# Designing a helical minibinder for a GatB/YqeY domain

A methionine sits on a target helix with lysine and arginine close by, offering a greasy foothold on a highly charged surface. The target is a GatB/YqeY domain-containing protein from a Bdellovibrionales bacterium, and the binder is a 69-residue miniprotein that meets it with two helices. Every complex here is a model, and every binding outcome is a prediction drawn from such models.

Target sequence: MSELKQQIQEEVKAAMKARDQKALTTLRGLSAAVKQVEVDSRVEVTDDQVLGIIQKEIKKRRDAIGFAEQQNRTEMVAENEQEIEVLQRFLGKQLSEAELRELITQLIHEGADSIGKVMGELNKRHKGQFEGKIASQLANSMLGAQ

Starting binder: RRRRRRRRELLRLLRRFLREFLDFFEFFEELLDEDLDEEEWEFDIEFFGEEFEEYFEAIREIIRLLRRQ

Predicted starting complex, target first:
């Protein structure tokens, strides 16, 4: 069984013991998405697939926050931020922008001379610890400033 | 041979979902053994029902796939 899938199941049990209804709502949605991928692919998910599902769920909520901020809906912003926090429990320690800049600088120094090479190596070493959009923007800027 | 491999994979997945549901049910039984007030009981029953429905839907889809020609 995927290590992340097992962690999700354990978090569901923990949230139920705590009777944390908001966390349970988010975790149920995530668990259901994982089940659906397994049914669609007809095999158990891998950790990489679970990471992709989690990142997709986070992206949905960040998009919703952007929309809610434009409409001055502070309750919707807070609600989506809480759900992102629950989902982030399954990701590794997130790299700060400063840490990400430092890593990209190191990768360029090591010979990564394209966005593809930088992103490929970041995903190999730090998958799930950064937003792809932010990392690609940084890499593009830093490769262009050479 | 592809059809037989797919059937084995689906049966393996079905067994996995059944095992996961049984593990969840065992956890739920332990939770019910606690001294719960009425609100706690209603919350636990409602959540169990929702999880059962999610497992049931997934299991039902696998059974449908096993039945197709």
């Amino acid at each position: 069984m995927s290590e992340l899938k097992q962690q999700i199941q354990e978090e569901v049990k923990a949230a139920m013991k705590a009777r944390d209804q908001k966390a349970l709502t988010t975790l149920r949605g995530l668990s259901a998405a994982v089940k659906q991928v397994e049914v669609d692919s007809r095999v158990e998910v891998t950790d990489d697939q679970v990471l992709g599902i989690i990142q997709k769920e986070i992206k949905k909520r960040r998009d919703a926050i952007g929309f809610a901020e434009q409409q001055n809906r502070t309750e919707m912003v807070a609600e989506n931020e809480q759900e992102i926090e629950v989902l982030q429990r399954f990701l590794g320690k997130q790299l700060s922008e400063a840490e990400l800049r430092e890593l990209i600088t190191q990768l360029i120094h090591e010979g990564a001379d394209s966005i593809g090479k930088v992103m490929g190596e970041l995903n190999k070493r730090h998958k799930g610890q950064f937003e792809g959009k932010i990392a690609s923007q940084l890499a593009n800027s830093m490769l262009g400033a050479q | 041979r592809r059809r037989r491999r797919r059937r084995r994979e689906l049966l393996r997945l079905l067994r996995r979902f059944l095992r996961e549901f049984l593990d969840f049910f065992e956890f739920f039984e332990e939770l019910l053994d606690e001294d719960l007030d009425e609100e706690e009981w209603e919350f636990d029953i409602e959540f169990f029902g929702e999880e059962f429905e999610e497992y049931f839907e997934a299991i039902r889809e696998i059974i449908r796939l096993l039945r197709r020609q």

All substitutions are in the binder. Each variant is built on and compared with the reference, the best design so far.

## 1. F27W

Q: What happens when binder Phe27, in the first helix, becomes tryptophan?

A: Computed binding goes up. Both rings pack against target Lys13, Met16 and Lys17, but the larger indole probably covers more of the methionine and the lysines' hydrocarbon stems. Elsewhere, binder Glu54 gains a hydrogen bond to target Ser31. This variant becomes the reference.

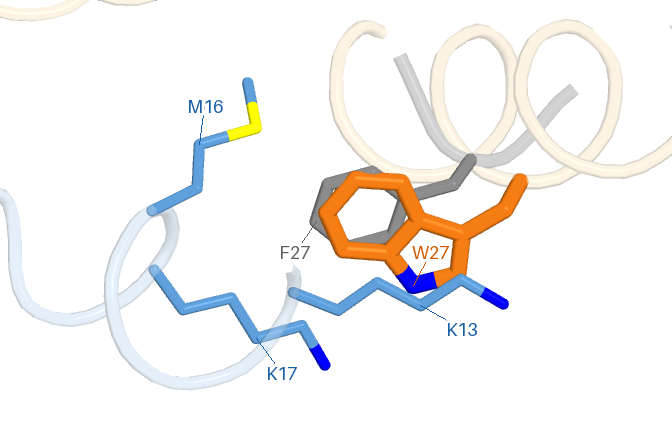
F27W beside target Lys13, Met16 and Lys17, with the old side chain gray, the new one orange and target residues blue. In every panel, a dashed line is a polar contact in that particular model; the discussion ignores those that don't recur across predictions.

## 2. R16N

Q: How does asparagine compare with binder Arg16, in the first helix?

A: Computed binding is about level. The arginine forms a salt bridge with target Glu44 but lies near the positive target Lys5. Asparagine hydrogen-bonds to that glutamate without the repulsion, so the effects may cancel. The reference keeps arginine.

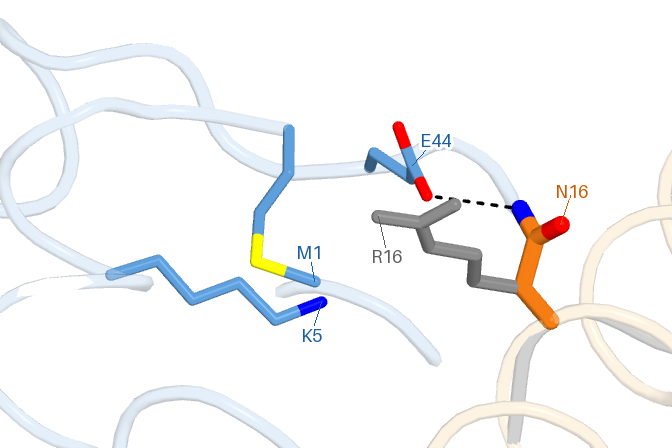
R16N with target Met1, Lys5 and Glu44.

## 3. E20Y

Q: And tyrosine for Glu20, one turn along the binder?

A: The calculation strongly disfavors it. The glutamate packs on target Met1 and pairs with target Lys5, whereas tyrosine only grazes target Gln9. Losing those contacts apparently outweighs any relief from repulsion by target Glu44.

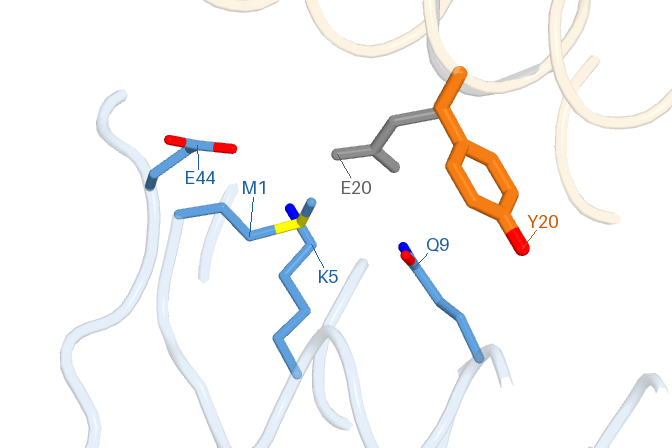
E20Y with target Met1, Lys5, Gln9 and Glu44.

## 4. Y55F

Q: What does removing the hydroxyl from binder Tyr55, in the second helix, do?

A: It leaves predicted binding essentially unchanged. Tyrosine rests against target Lys35 and phenylalanine makes no lasting contact, which suggests this packing contributes little. Tyrosine stays.

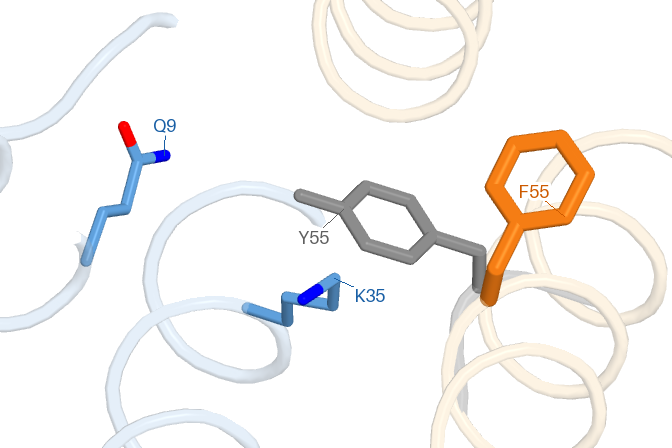
Y55F with target Gln9 and Lys35.

## 5. E51H

Q: What follows when binder Glu51, in the second helix, becomes histidine?

A: Computed binding drops sharply. The salt bridge to target Arg28 disappears, and the binder docks differently, with the histidine against target Lys17. The acid may help hold the original orientation.

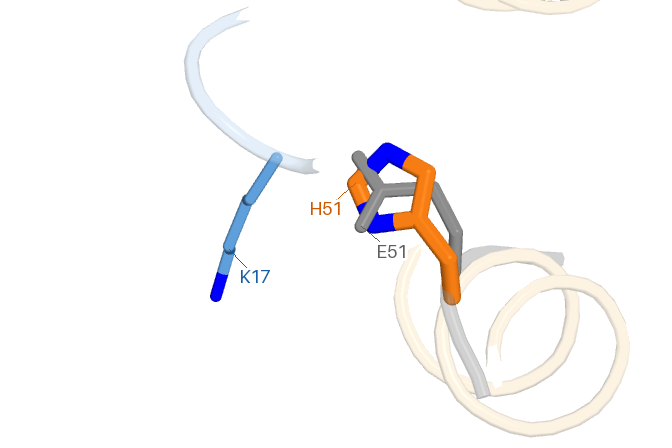
E51H in an overlay, with target Lys17.

## 6. Y55R/L65Y

Q: How do arginine at binder position 55 and tyrosine at 65, both in the second helix, fare?

A: The pair is predicted to weaken binding greatly. Binder Tyr55 packs on target Lys35 and binder Leu65 brushes target Val39, but neither replacement holds a contact. Since Y55F sheds the same lysine contact at little cost, the added charge or the bulk at 65 is a likelier cause.

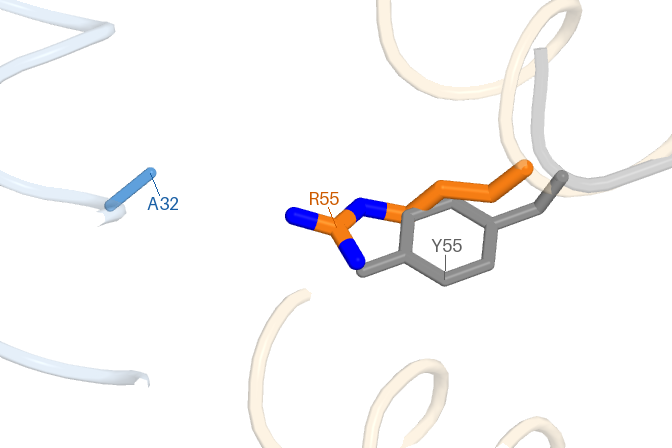
Y55R in an overlay, with target Ala32.

## 7. F43E/D44E

Q: What if binder Phe43 and Asp44, early in the second helix, both become glutamate?

A: The calculation shows no real preference. Position 43 loses its packing on target Leu24, and position 44 leaves target Met16 while keeping its salt bridge to target Arg19. New bridges, from binder Glu34 to target Lys17 and binder Glu40 to target Arg19, may compensate. The reference stands.

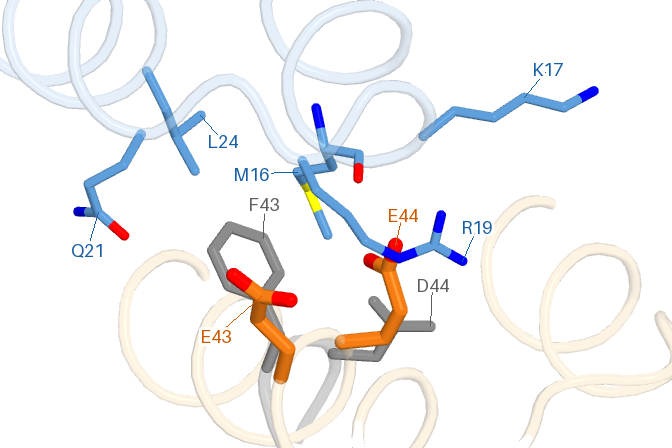
F43E/D44E with target Met16, Lys17, Arg19, Gln21 and Leu24.

## 8. L13R

Q: What is the effect of arginine in place of binder Leu13, in the first helix?

A: Computed binding goes down. Leucine nestles against target Glu38, Val39 and Arg42, while arginine hydrogen-bonds to the backbone of target Val39 and Ser41. Binder Arg16 also loses its bridge to target Glu44. The new polar bonds seem a poor exchange.

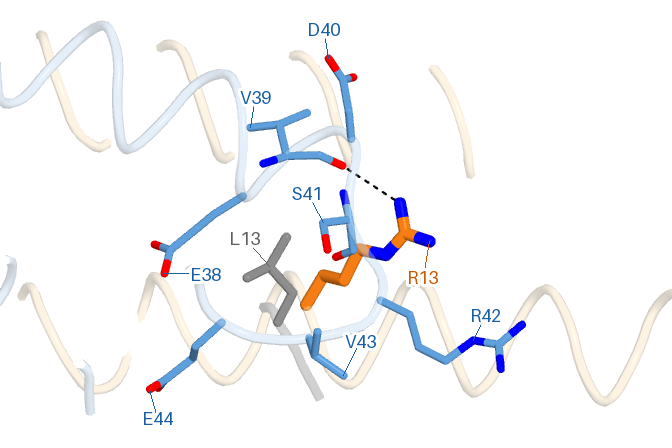
L13R with the target stretch from Glu38 to Glu44.

## 9. E50R/I62A

Q: How does the second helix take arginine for binder Glu50 and alanine for Ile62?

A: Predicted binding falls steeply. A salt bridge to target Arg28 gives way to two arginines side by side, while position 62 skims target Val39 before and after. Repulsion is the natural suspect, although neither substitution is tested alone.

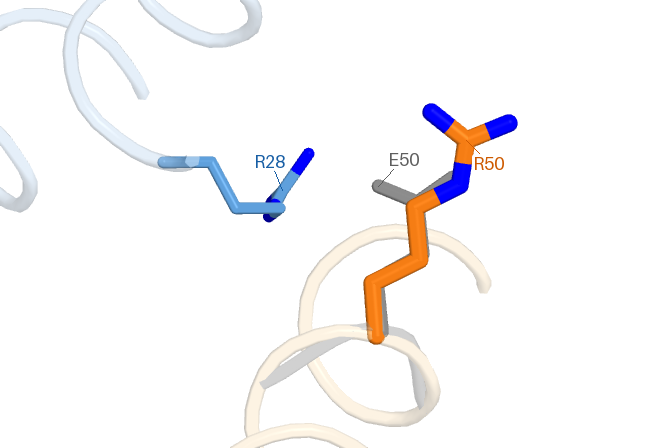
E50R with target Arg28.

## 10. E40R

Q: What about reversing the charge of binder Glu40, near the start of the second helix?

A: This is heavily disfavored by the calculation. The glutamate lies against target Arg19; the variant adopts another pose, with the new arginine beside target Arg28. A positive charge probably suits neither neighborhood.

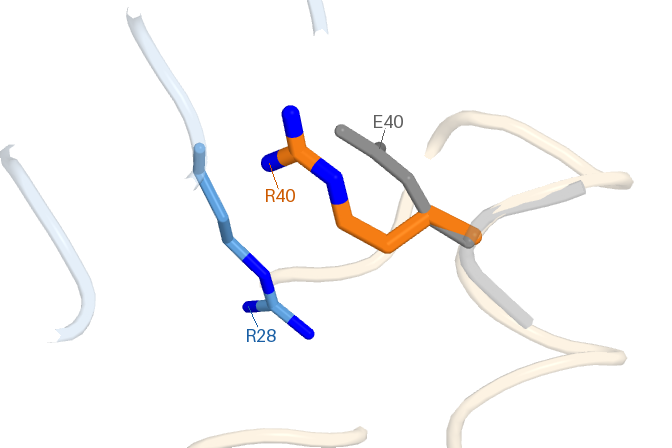
E40R in an overlay, with target Arg28.

## 11. L36V/D44I

Q: What comes of valine at binder Leu36, in the connecting loop, with isoleucine at Asp44?

A: Computed binding goes far down. Valine gives up a faint contact with target Arg19. Isoleucine loses the aspartate's salt bridge to that arginine and hardly reaches target Met16. Binder Glu54 also lets go of target Ser31 and its bridge to target Lys35, so the cost may be spread across the interface.

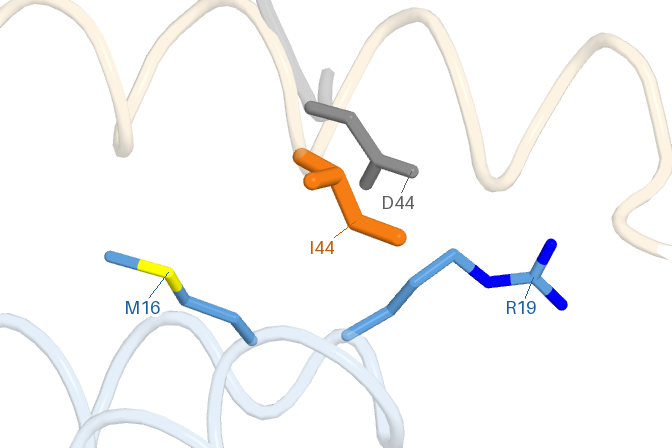
D44I with target Met16 and Arg19.

## 12. R6I/E50D

Q: What happens with isoleucine for binder Arg6, in the first helix, and aspartate for Glu50?

A: Together they are predicted to strengthen binding. Isoleucine keeps the packing on target Arg42 without the like charge. Binder Asp50 loses the salt bridge to target Arg28 but packs against it and retains a backbone hydrogen bond. Relieved repulsion is a plausible explanation, though the two effects cannot be separated. Both carry forward as the new reference.

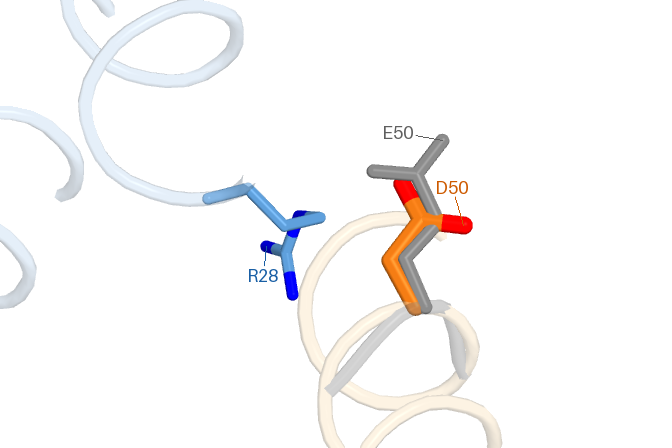
E50D with target Arg28.

## 13. F24Y

Q: What does adding a hydroxyl to binder Phe24, in the first helix, do?

A: The calculation disfavors it by a wide margin and cannot place the binder reliably. The phenylalanine has no stable target contact in the reference, so the contacts do not explain this result.

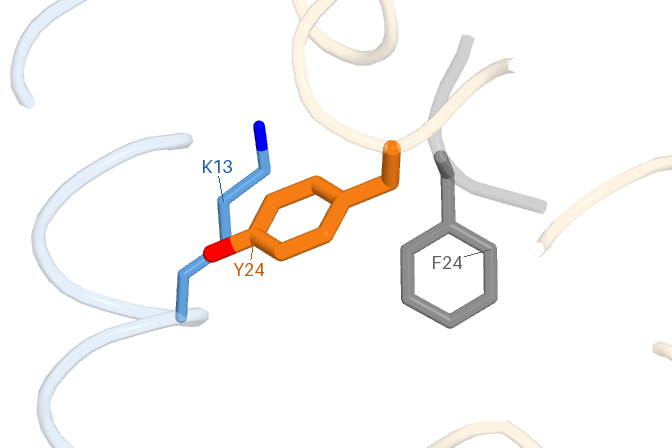
F24Y in an overlay, with target Lys13.

## 14. D44Q/E54R

Q: How do glutamine for binder Asp44 and arginine for Glu54, both in the second helix, fare?

A: Computed binding plunges, and the pose becomes uncertain. In the reference, the aspartate pairs with target Arg19, while the glutamate bridges target Arg28 and Lys35 and hydrogen-bonds to target Ser31. Removing both acids probably loosens two anchors at once.

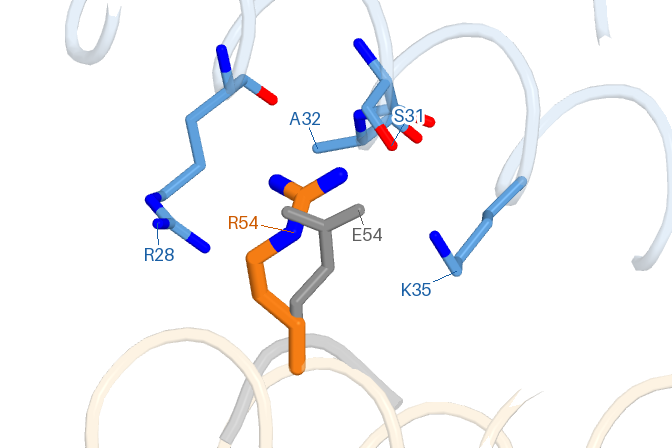
E54R in an overlay, with target Arg28, Ser31, Ala32 and Lys35.

## 15. R16F/W27D

Q: What if binder Arg16 becomes phenylalanine and Trp27 becomes aspartate?

A: Binding is predicted to weaken substantially. Phenylalanine packs on target Met1, Lys5 and Glu44 but cannot form a salt bridge. Aspartate pairs with target Lys13 yet abandons target Met16 and Lys17. Given how well position 16 tolerates asparagine, losing the indole may matter more, but that is an inference.

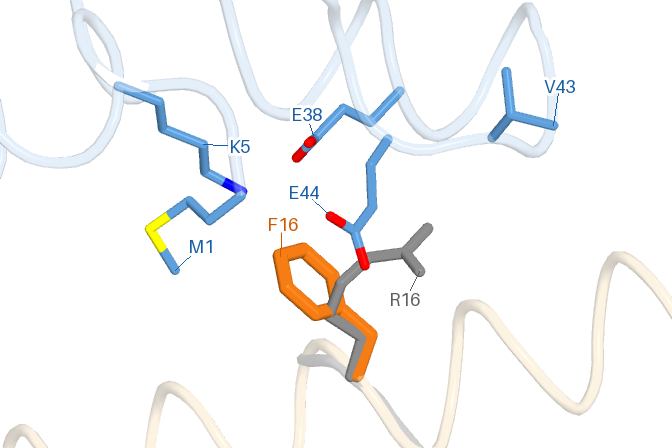
R16F with target Met1, Lys5, Glu38, Val43 and Glu44.

## 16. F17H/E54R

Q: What results from histidine for binder Phe17, in the first helix, combined with E54R?

A: Computed binding is much lower, and no dependable pose emerges. The phenylalanine packs on target Lys35, Glu38 and Val39, a patch that a smaller, polar ring may fit poorly. The charge reversal at binder position 54 could share the blame.

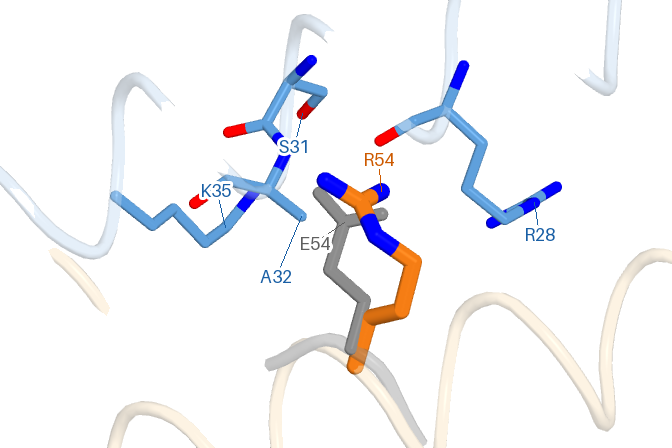
E54R in an overlay, with target Arg28, Ser31, Ala32 and Lys35.

## 17. E54R/L65A

Q: And E54R with alanine at binder Leu65?

A: The calculation disfavors this pair. Binder Arg54 merely brushes target Lys35 in place of the glutamate's network, and alanine loses a marginal contact with target Val39. Binder Asp50 picks up a salt bridge to target Arg28, perhaps cushioning the loss.

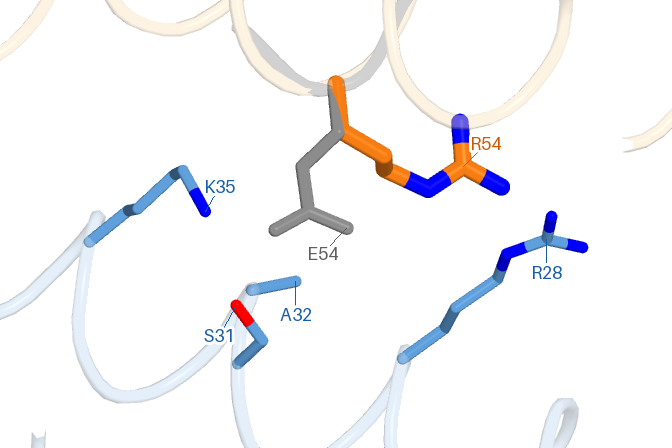
E54R with target Arg28, Ser31, Ala32 and Lys35.

## 18. I6A/E51R

Q: What follows from alanine at binder Ile6 and arginine at Glu51?

A: Predicted binding declines severely, leaving the docking in doubt. The substitutions remove the side chains that pack on target Arg42 and pair with target Arg28. Like E51H, this is consistent with a need for acid at binder position 51, although the alanine may contribute.

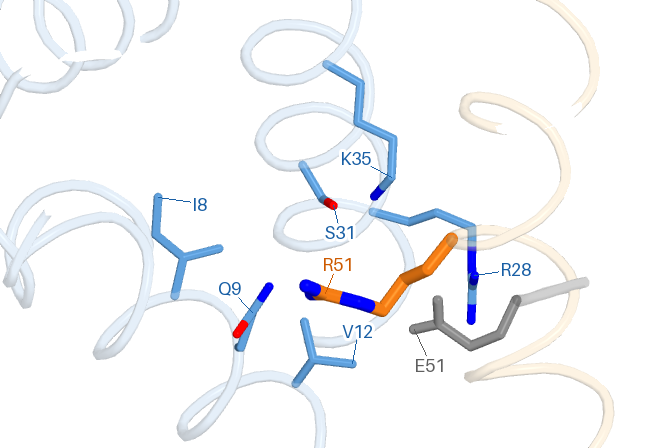
E51R in an overlay, with target Arg28, Ser31 and Lys35 among the residues drawn.

## 19. D44T/E54Y

Q: How do threonine for binder Asp44 and tyrosine for Glu54 compare with the reference?

A: Computed binding decreases. Threonine still packs on target Met16, and tyrosine lies over target Ser31, Ala32 and Lys35, hydrogen-bonding to the serine's backbone. Both positions lose their salt bridges, however, suggesting that packing alone cannot replace them.

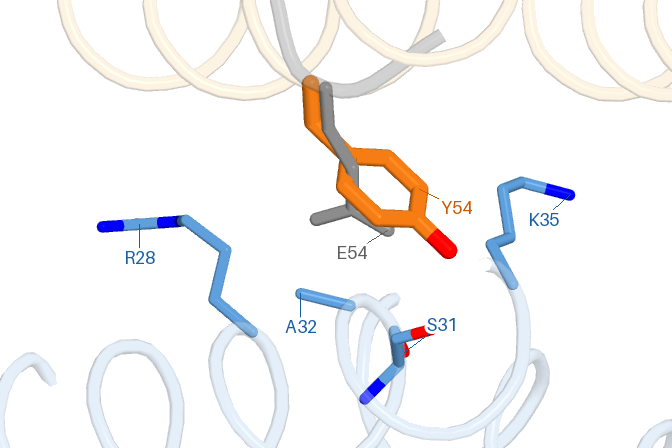
E54Y with target Arg28, Ser31, Ala32 and Lys35.

## The resulting design

The best design overall is variant 12, which carries R6I/F27W/E50D. It has a confidently modeled interface and is predicted to bind more strongly than the starting binder.

Final binder: RRRRRIRRELLRLLRRFLREFLDFFEWFEELLDEDLDEEEWEFDIEFFGDEFEEYFEAIREIIRLLRRQ

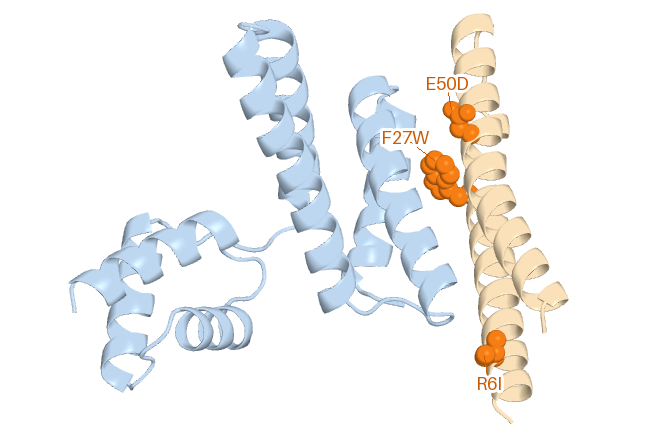
The final complex, with the target pale blue, the binder pale orange and side chains that differ from the start as orange spheres.

## What this target wants

The predictions favor nonpolar packing along the binder's first helix. That means tryptophan at 27 over target Met16 and its neighboring lysines, and leucine at 13 against target Val39. They also support keeping phenylalanine at 17 and 24, and an uncharged side chain at 6 beside target Arg42, though 6 and 17 are changed only in pairs.

They also favor acids facing the target's positive charges. Binder Glu20 meets target Lys5, binder Glu40 and Asp44 face target Arg19, and binder Asp50, Glu51 and Glu54 gather around target Arg28, with the last also reaching target Lys35. The evidence is most direct at 20, 40 and 51, where single substitutions sharply lower computed binding. Binder positions 16, 43 and 55 appear to allow some latitude.

The calculation argues against putting arginine opposite the target's basic residues, trading salt-bridging acids for neutral side chains, or replacing well-packed nonpolar residues with polar ones, even when these make new bonds.